The starting design is a helical minibinder of 85 residues, modelled against the flagellar protein FliT from Nitrincola.

Target sequence: MKNLMQLTHELGQLTSAAVKCCEDEDWQSLELYQEQRAVVLQALKEQLEQAPLVERDTAEAFREVIEATRLADQRIEAEVRAKRQQLMEEHSELQKTDKARRAYTRFD

Starting design: MTQEEIEEALEEFEEEGGNPVTIAFVLEQLIRMYLKELLEAEEEEREPILEEILTLAAEIQKQLGPRYSPERIKEIYEEVKEESQ

In silico complex, binder last:
């Protein structure tokens, strides 16, 4: 059975991998790592239901990883949103250009 | 990979990215620990502990938005008080 610190370490590793996927624009791998992070997060939840945090040193180490995970999630979300917006604008510009070309052709 | 495949993958990521309910539960366990510390704290120690609790509560609010009841922290505090009797 994995303990809290093992699960916390795994979360950190998967989060680092997810950030790298954003940097590499490897969106399919990003999705895979997010699925794995969900599994680890569920295991963390189950572990904390069985053995609540009682020791401050353990809680502080855990908090550091969770805080790093939160910050990485904010970065990942921002990069995903920016990329989606970029793709939407490129699609819209292609449609506007195509509409203008067709309208021009019709008036000819 | 086509632009439409990229857009679909990014949309799926946002639907599956993060796990706000589970992250909120994890953050509540930290709040529970800090509330136990608050019950035992000396007067001079209380404000820093309270600040930590409020910070964590604000983060849960960011994760869950309107789904997170402000009364949840009060419920946790009453549970912690009962457990410490």
């Amino acid at each position: 059975m994995k303990n809290l610190m093992q699960l916390t370490h795994e979360l950190g590793q998967l989060t680092s991998a997810a950030v790298k996927c954003c940097e590499d624009e490897d969106w399919q791998s990003l999705e895979l790592y997010q699925e794995q992070r969900a599994v680890v997060l569920q295991a963390l939840k189950e572990q904390l239901e069985q053995a609540p945090l009682v020791e401050r040193d353990t809680a502080e180490a855990f908090r550091e990883v969770i805080e790093a995970t939160r910050l990485a999630d904010q970065r990942i979300e921002a990069e995903v949103r920016a990329k989606r917006q970029q793709l939407m604008e490129e699609h819209s510009e292609l449609q506007k250009t195509d509409k203008a070309r067709r309208a021009y052709t019709r008036f000819d | 990979m086509t632009q439409e495949e990229i857009e679909e993958a990014l949309e799926e990521f946002e639907e599956e990215g993060g796990n706000p309910v589970t992250i909120a539960f994890v953050l509540e366990q930290l709040i529970r620990m800090y509330l136990k510390e608050l019950l035992e704290a000396e007067e001079e120690e209380r404000e820093p502990i309270l600040e930590e609790i409020l910070t964590l509560a604000a983060e849960i609010q960011k994760q869950l938005g309107p789904r997170y009841s402000p009364e949840r922290i009060k419920e946790i505090y009453e549970e912690v008080k009962e457990e410490s009797q």

The binder's first helix lays Leu10 and Phe13 against the target around Val80. Its second sets Val26 and Leu30 into a hydrophobic patch that includes target Leu48, Phe62 and Ile66, while its third forms salt bridges with target Arg63 and Arg70. All structures and binding changes here are predictions, not measurements. Each candidate substitutes binder residues in the incumbent, the best design so far.

## Candidate 1

With methionine in place of Gln29 and tyrosine in place of Glu59, computed binding goes down. The original residues touch target Leu48 and pair with target Arg70, respectively. Losing that salt bridge may matter, but the candidate cannot be placed reliably, so its contacts are unknown.

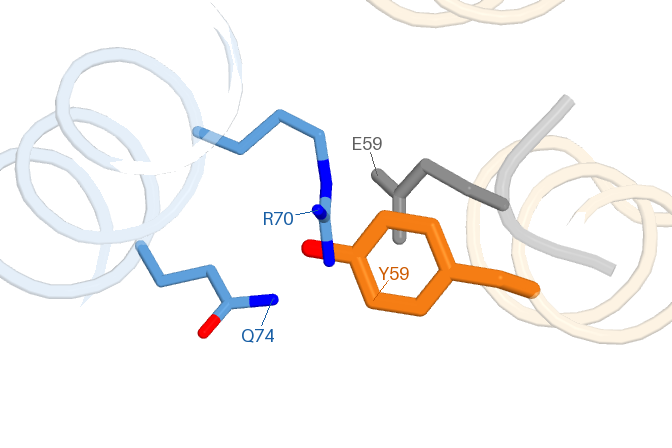
Tyrosine in place of Glu59, overlaid on the earlier pose near target Arg70 and Gln74, with old side chains gray, new ones orange and target residues blue. Throughout, dashed lines are the polar contacts of just the one model drawn; the description keeps to bonds found in a majority of the models.

## Candidate 2

Leucine in place of Val26 and tyrosine in place of Leu30 come out behind in the prediction. Both original residues meet target Phe62. Enlarging them together may crowd this patch, though the model settles on no arrangement that could show it.

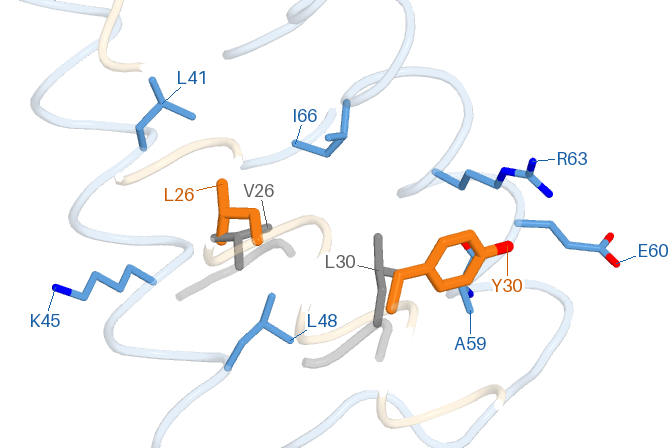
Leucine and tyrosine in place of Val26 and Leu30, near target Leu48, Arg63 and Ile66.

## Candidate 3

Tryptophan in place of Phe25 and phenylalanine in place of Gln29 are expected to hurt. Phe25 rests on target Lys45 and Glu49, and Gln29 on target Leu48. The bulkier pair may fit poorly, but its placement is uncertain.

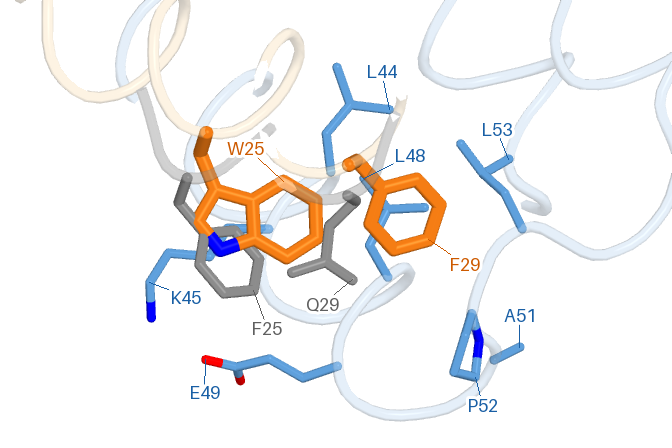
Tryptophan and phenylalanine in place of Phe25 and Gln29, overlaid on the earlier pose near target Lys45, Leu48 and Glu49.

## Candidate 4

Computed binding falls with phenylalanine in place of Pro20 and proline in place of Gln61. Neither original residue touches the target consistently, and no dependable pose emerges. Proline lacks a backbone hydrogen-bond donor and could disrupt the binder's third helix.

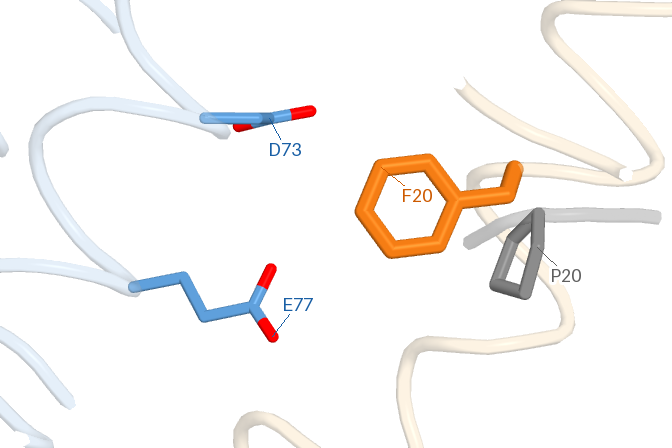
Phenylalanine in place of Pro20, near target Asp73 and Glu77.

## Candidate 5

With serine in place of Thr2 and phenylalanine in place of Asn19, computed binding goes up. Asparagine reaches only target Leu41, whereas the ring also covers Gln34, Arg37 and Ala38. Position 2 stays clear of the target, so the ring is the likelier cause, although it is not tested alone. Both substitutions enter the incumbent.

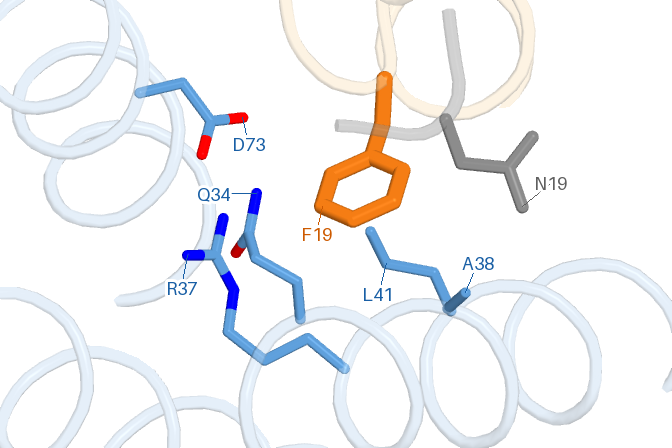
Phenylalanine in place of Asn19, beside target Gln34, Arg37, Ala38 and Leu41.

## Candidate 6

Tyrosine in place of both Glu14 and Gln29 comes out far behind in the prediction. Glu14 forms a salt bridge with target Arg84 that tyrosine cannot, and Gln29 touches target Leu48. With no trustworthy pose, the two effects cannot be separated.

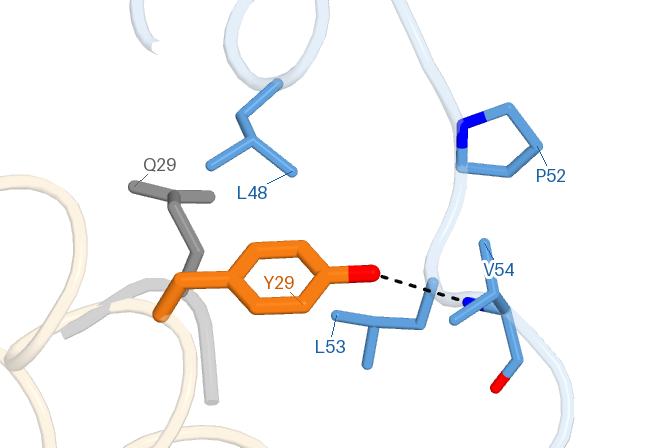
Tyrosine in place of Gln29, near target Leu48, Pro52 and Leu53.

## Candidate 7

Tyrosine in place of Met33 and tryptophan in place of Lys36 leave computed binding about level. Tyr33 keeps methionine's contacts with target Leu53 and Ala59, spreads along the neighboring loop and hydrogen-bonds to the backbone of target Arg56. Trp36 finds no steady partner, and binder Leu56 loses target Arg63. The added contacts bring no net gain, and the incumbent stays.

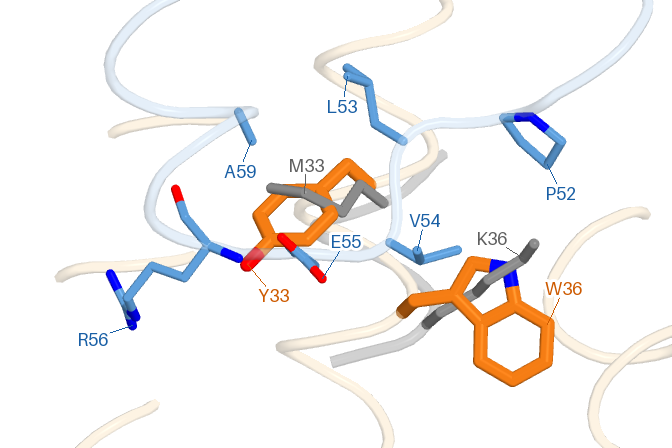
Tyrosine and tryptophan in place of Met33 and Lys36, by the target stretch from Pro52 to Ala59.

## Candidate 8

Computed binding rises sharply with tyrosine in place of Phe13 and methionine in place of Val26. The ring trades target Leu30 for Ile76, keeping Gln34 and Val80. Met26 keeps target Phe62 and Ile66 and exchanges Leu48 for Leu41, Leu44 and Lys45, suggesting that a long, flexible side chain fills this hollow better. The backbone of binder Gly17 also gains a hydrogen bond to target Gln34. The pair shares the credit and is carried forward.

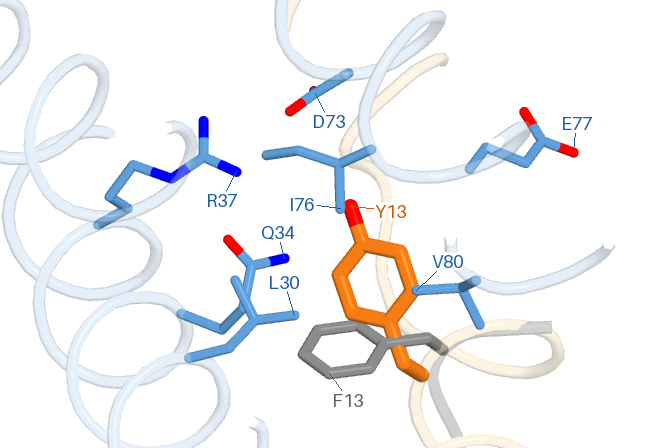
Tyrosine in place of Phe13, among target Gln34, Asp73, Ile76 and Val80.

## Candidate 9

Phenylalanine in place of Tyr13 and aspartate in place of Phe19 are expected to hurt badly. The candidate has no well-defined pose. Earlier incumbents carry Phe13, so suspicion falls more on Asp19, a short, charged residue where a ring covered target Ala38 and Leu41.

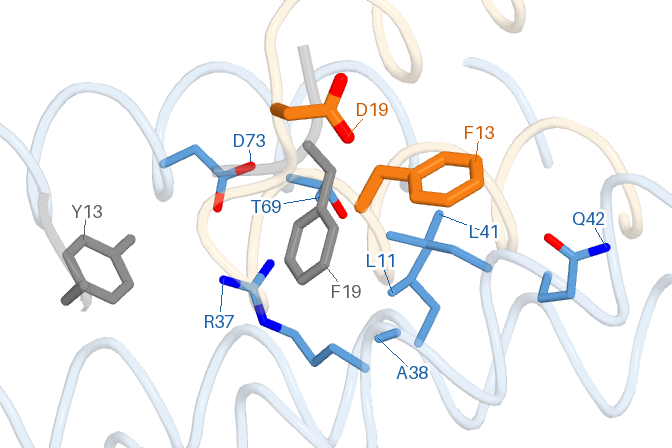
Aspartate and phenylalanine in place of Phe19 and Tyr13, overlaid on the earlier pose near target Arg37, Leu41 and Asp73.

## Candidate 10

Isoleucine in place of Ala9 comes out ahead in the prediction. Alanine only grazes target Glu31, while isoleucine rests against it and reaches target Leu30 and Val80. The larger side chain probably fills a hydrophobic gap, outweighing binder Leu10's lost contacts with target Trp27 and Lys83. This candidate becomes the incumbent.

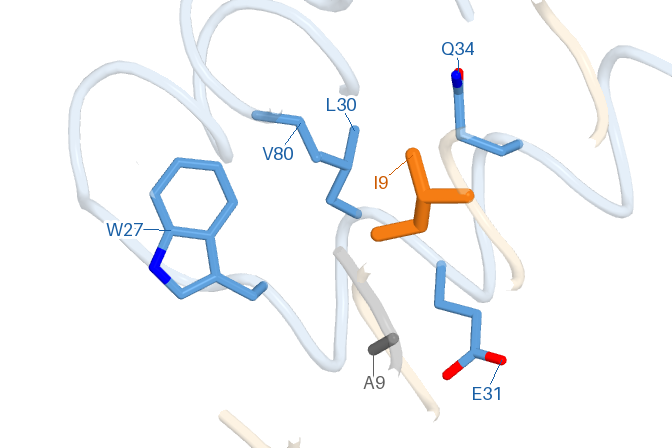
Isoleucine in place of Ala9, with the old binder overlaid on the new pose, near target Leu30, Glu31 and Val80.

## Candidate 11

With glutamine in place of Glu7 and lysine in place of Glu52, computed binding drops steeply. The glutamates pair with target Arg84 and Arg63. Without them the binder sits differently, with Gln7 on target Leu48 and Lys52 near the like charge of target Arg101. The salt bridges plausibly help set its orientation.

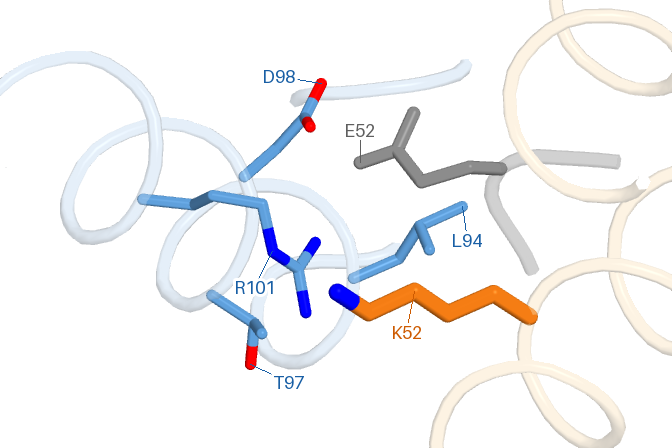
Lysine in place of Glu52, with the old binder overlaid on the new pose, near target Asp98 and Arg101.

## Candidate 12

Leucine in place of Phe19 and phenylalanine in place of Leu30 are expected to hurt. Leu19 retains only target Ala38, losing Gln34, Arg37 and Leu41. Phe30 keeps leucine's partners and adds target Ile66, so reduced coverage at position 19 is the more visible cost.

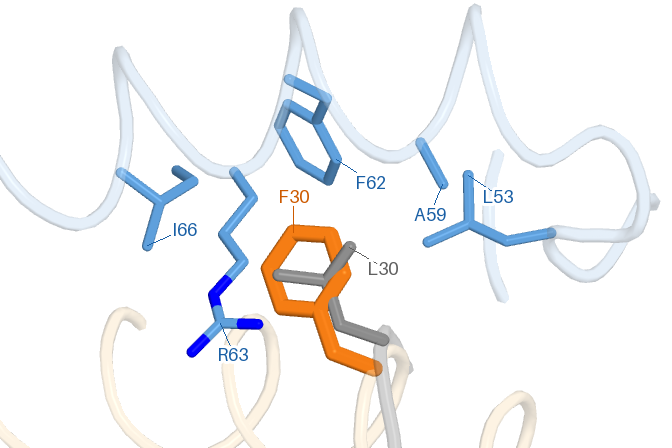
Phenylalanine in place of Leu30, against target Leu53, Phe62, Arg63 and Ile66.

## Candidate 13

Computed binding goes down with tryptophan in place of Tyr13. In the current incumbent, tyrosine hydrogen-bonds to target Gln34 and Asp73. Tryptophan still lies against target Asp73, Ile76 and Glu77, but hydrogen-bonds to Glu77 instead. The site appears to value a well-placed hydroxyl over a larger ring.

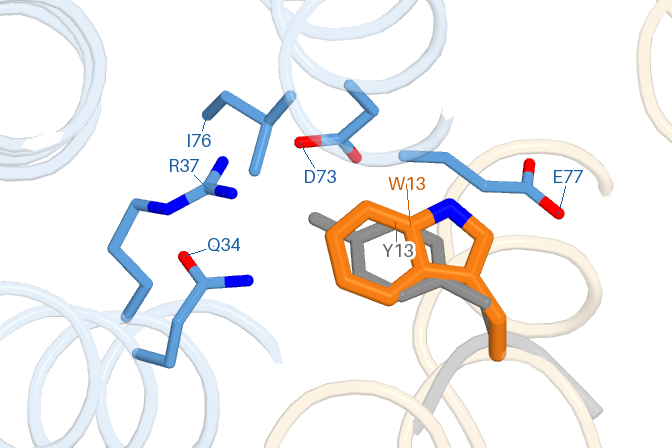
Tryptophan in place of Tyr13, among target Gln34, Asp73, Ile76 and Glu77.

## Candidate 14

Arginine in place of Met26 and tryptophan in place of Gln63 fall far behind in the prediction. Met26 nestles among target Leu41, Leu44, Phe62 and Ile66, while Gln63 touches target Arg70. Burying a charge in that hollow is probably costly, though the unresolved pose leaves this unconfirmed.

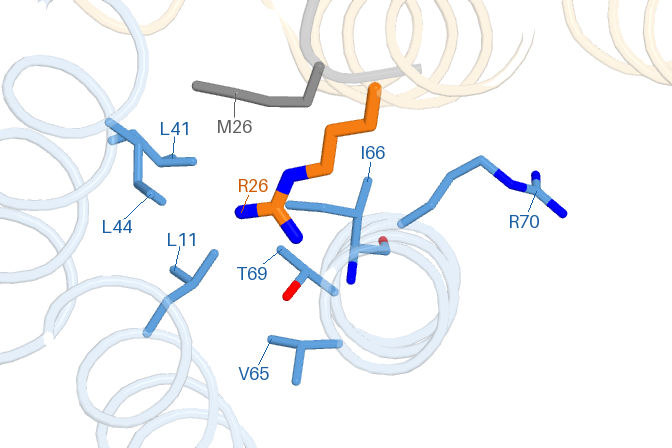
Arginine in place of Met26, overlaid on the earlier pose near target Leu41, Leu44 and Ile66.

## Candidate 15

With glycine in place of Leu10 and glutamate in place of Lys62, computed binding declines. Leucine lies against target Val80, Arg81 and Arg84, whereas glycine just brushes Arg84. Binder Glu7 and Glu14 lose their salt bridges, and Tyr13 its bond to target Asp73. Glu62 gains a salt bridge with target Arg70, apparently too little to offset a loosened first helix.

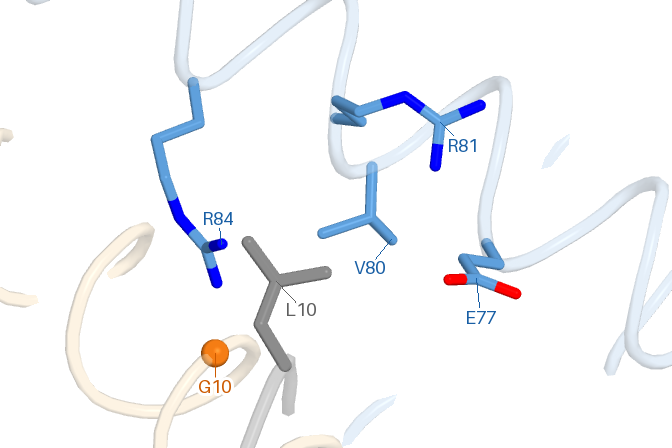
Glycine in place of Leu10, opposite target Val80, Arg81 and Arg84.

## Candidate 16

Valine in place of Met1 makes little predicted difference. It keeps the contact with target Trp27 and adds Lys83, but contacts at a flexible chain end may count for little. The incumbent is retained.

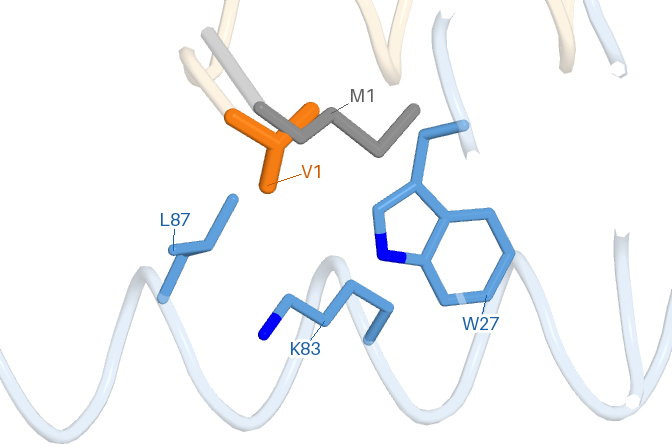
Valine in place of Met1, near target Trp27 and Lys83.

## Candidate 17

Valine in place of Met26 and glutamate in place of Gln29 send computed binding far down. The binder changes pose: Val26 leaves the hollow for target Val80, Arg81 and Arg84, and Glu29 leaves target Leu48 to pair with those arginines. Earlier incumbents hold their pose with Val26, so the new charge may drive the shift.

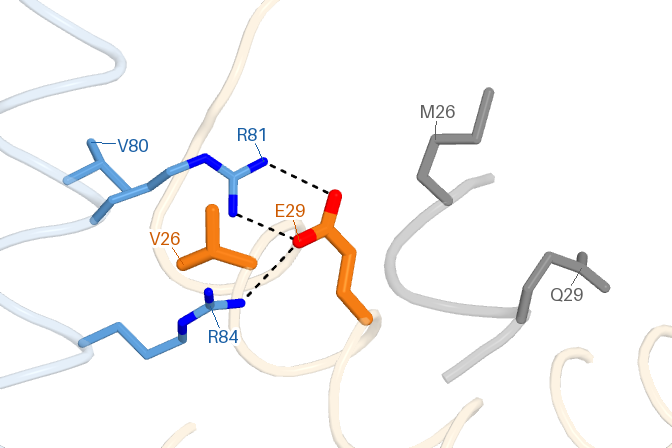
Valine and glutamate in place of Met26 and Gln29, with the old binder overlaid on the new pose, near target Val80, Arg81 and Arg84.

## Candidate 18

Computed binding holds about steady with valine in place of Ile6 and glutamine in place of Glu37. Val6 keeps target Arg84 but loses Leu87, and Gln37 gives up a salt bridge with target Arg56. These outlying contacts seem dispensable, and the incumbent stands.

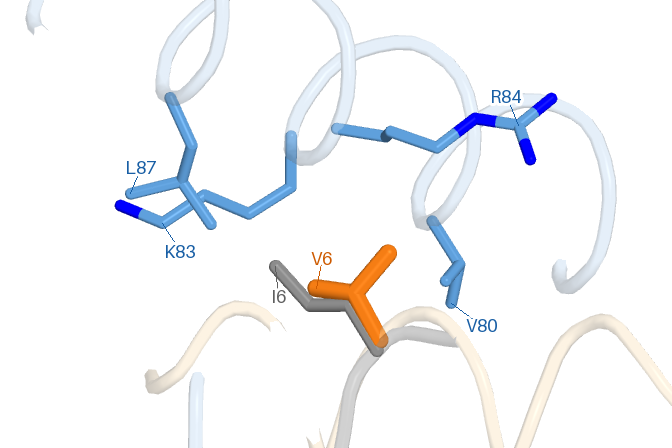
Valine in place of Ile6, near target Arg84 and Leu87.

## What this target asks of a binder

The best design is candidate 10, which carries Ser2, Ile9, Tyr13, Phe19 and Met26. It comes out far ahead of the start in predicted binding, with a confidently modelled interface.

Final design: MSQEEIEEILEEYEEEGGFPVTIAFMLEQLIRMYLKELLEAEEEEREPILEEILTLAAEIQKQLGPRYSPERIKEIYEEVKEESQ

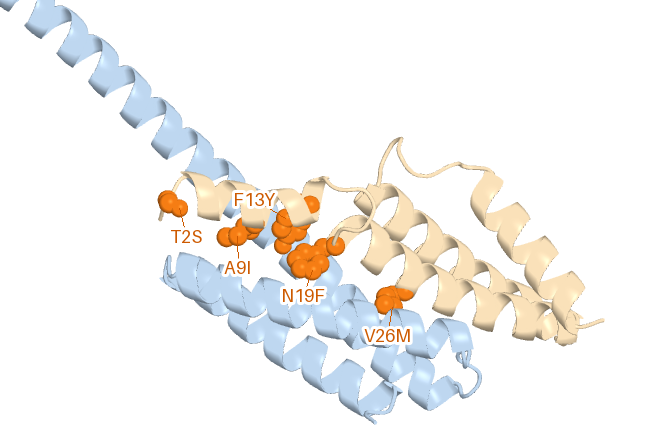
The final complex, with the target pale blue, the binder pale orange and side chains that differ from the start as orange spheres.

On the binder's first helix, the predictions favor aliphatic side chains at positions 9 and 10, against target Val80, and tyrosine at 13, bonding to target Gln34 and Asp73. On the second, they favor an aromatic ring at 19, over target Ala38 and Leu41, methionine in the hollow at 26, and retaining leucine at 30. Glutamates at 7, 14 and 52 complement target Arg84, Arg81 and Arg63. Only the preferences at 9 and 13 rest on single substitutions, and the others are inferred from pairs.

The predictions argue against charge at 19 or 26, glycine at 10, tryptophan at 13 and removing the glutamates that face those arginines. Every candidate replacing Gln29 falls behind, though always with a second substitution. Changes at peripheral positions such as 1, 6, 33 and 37 show little computed effect.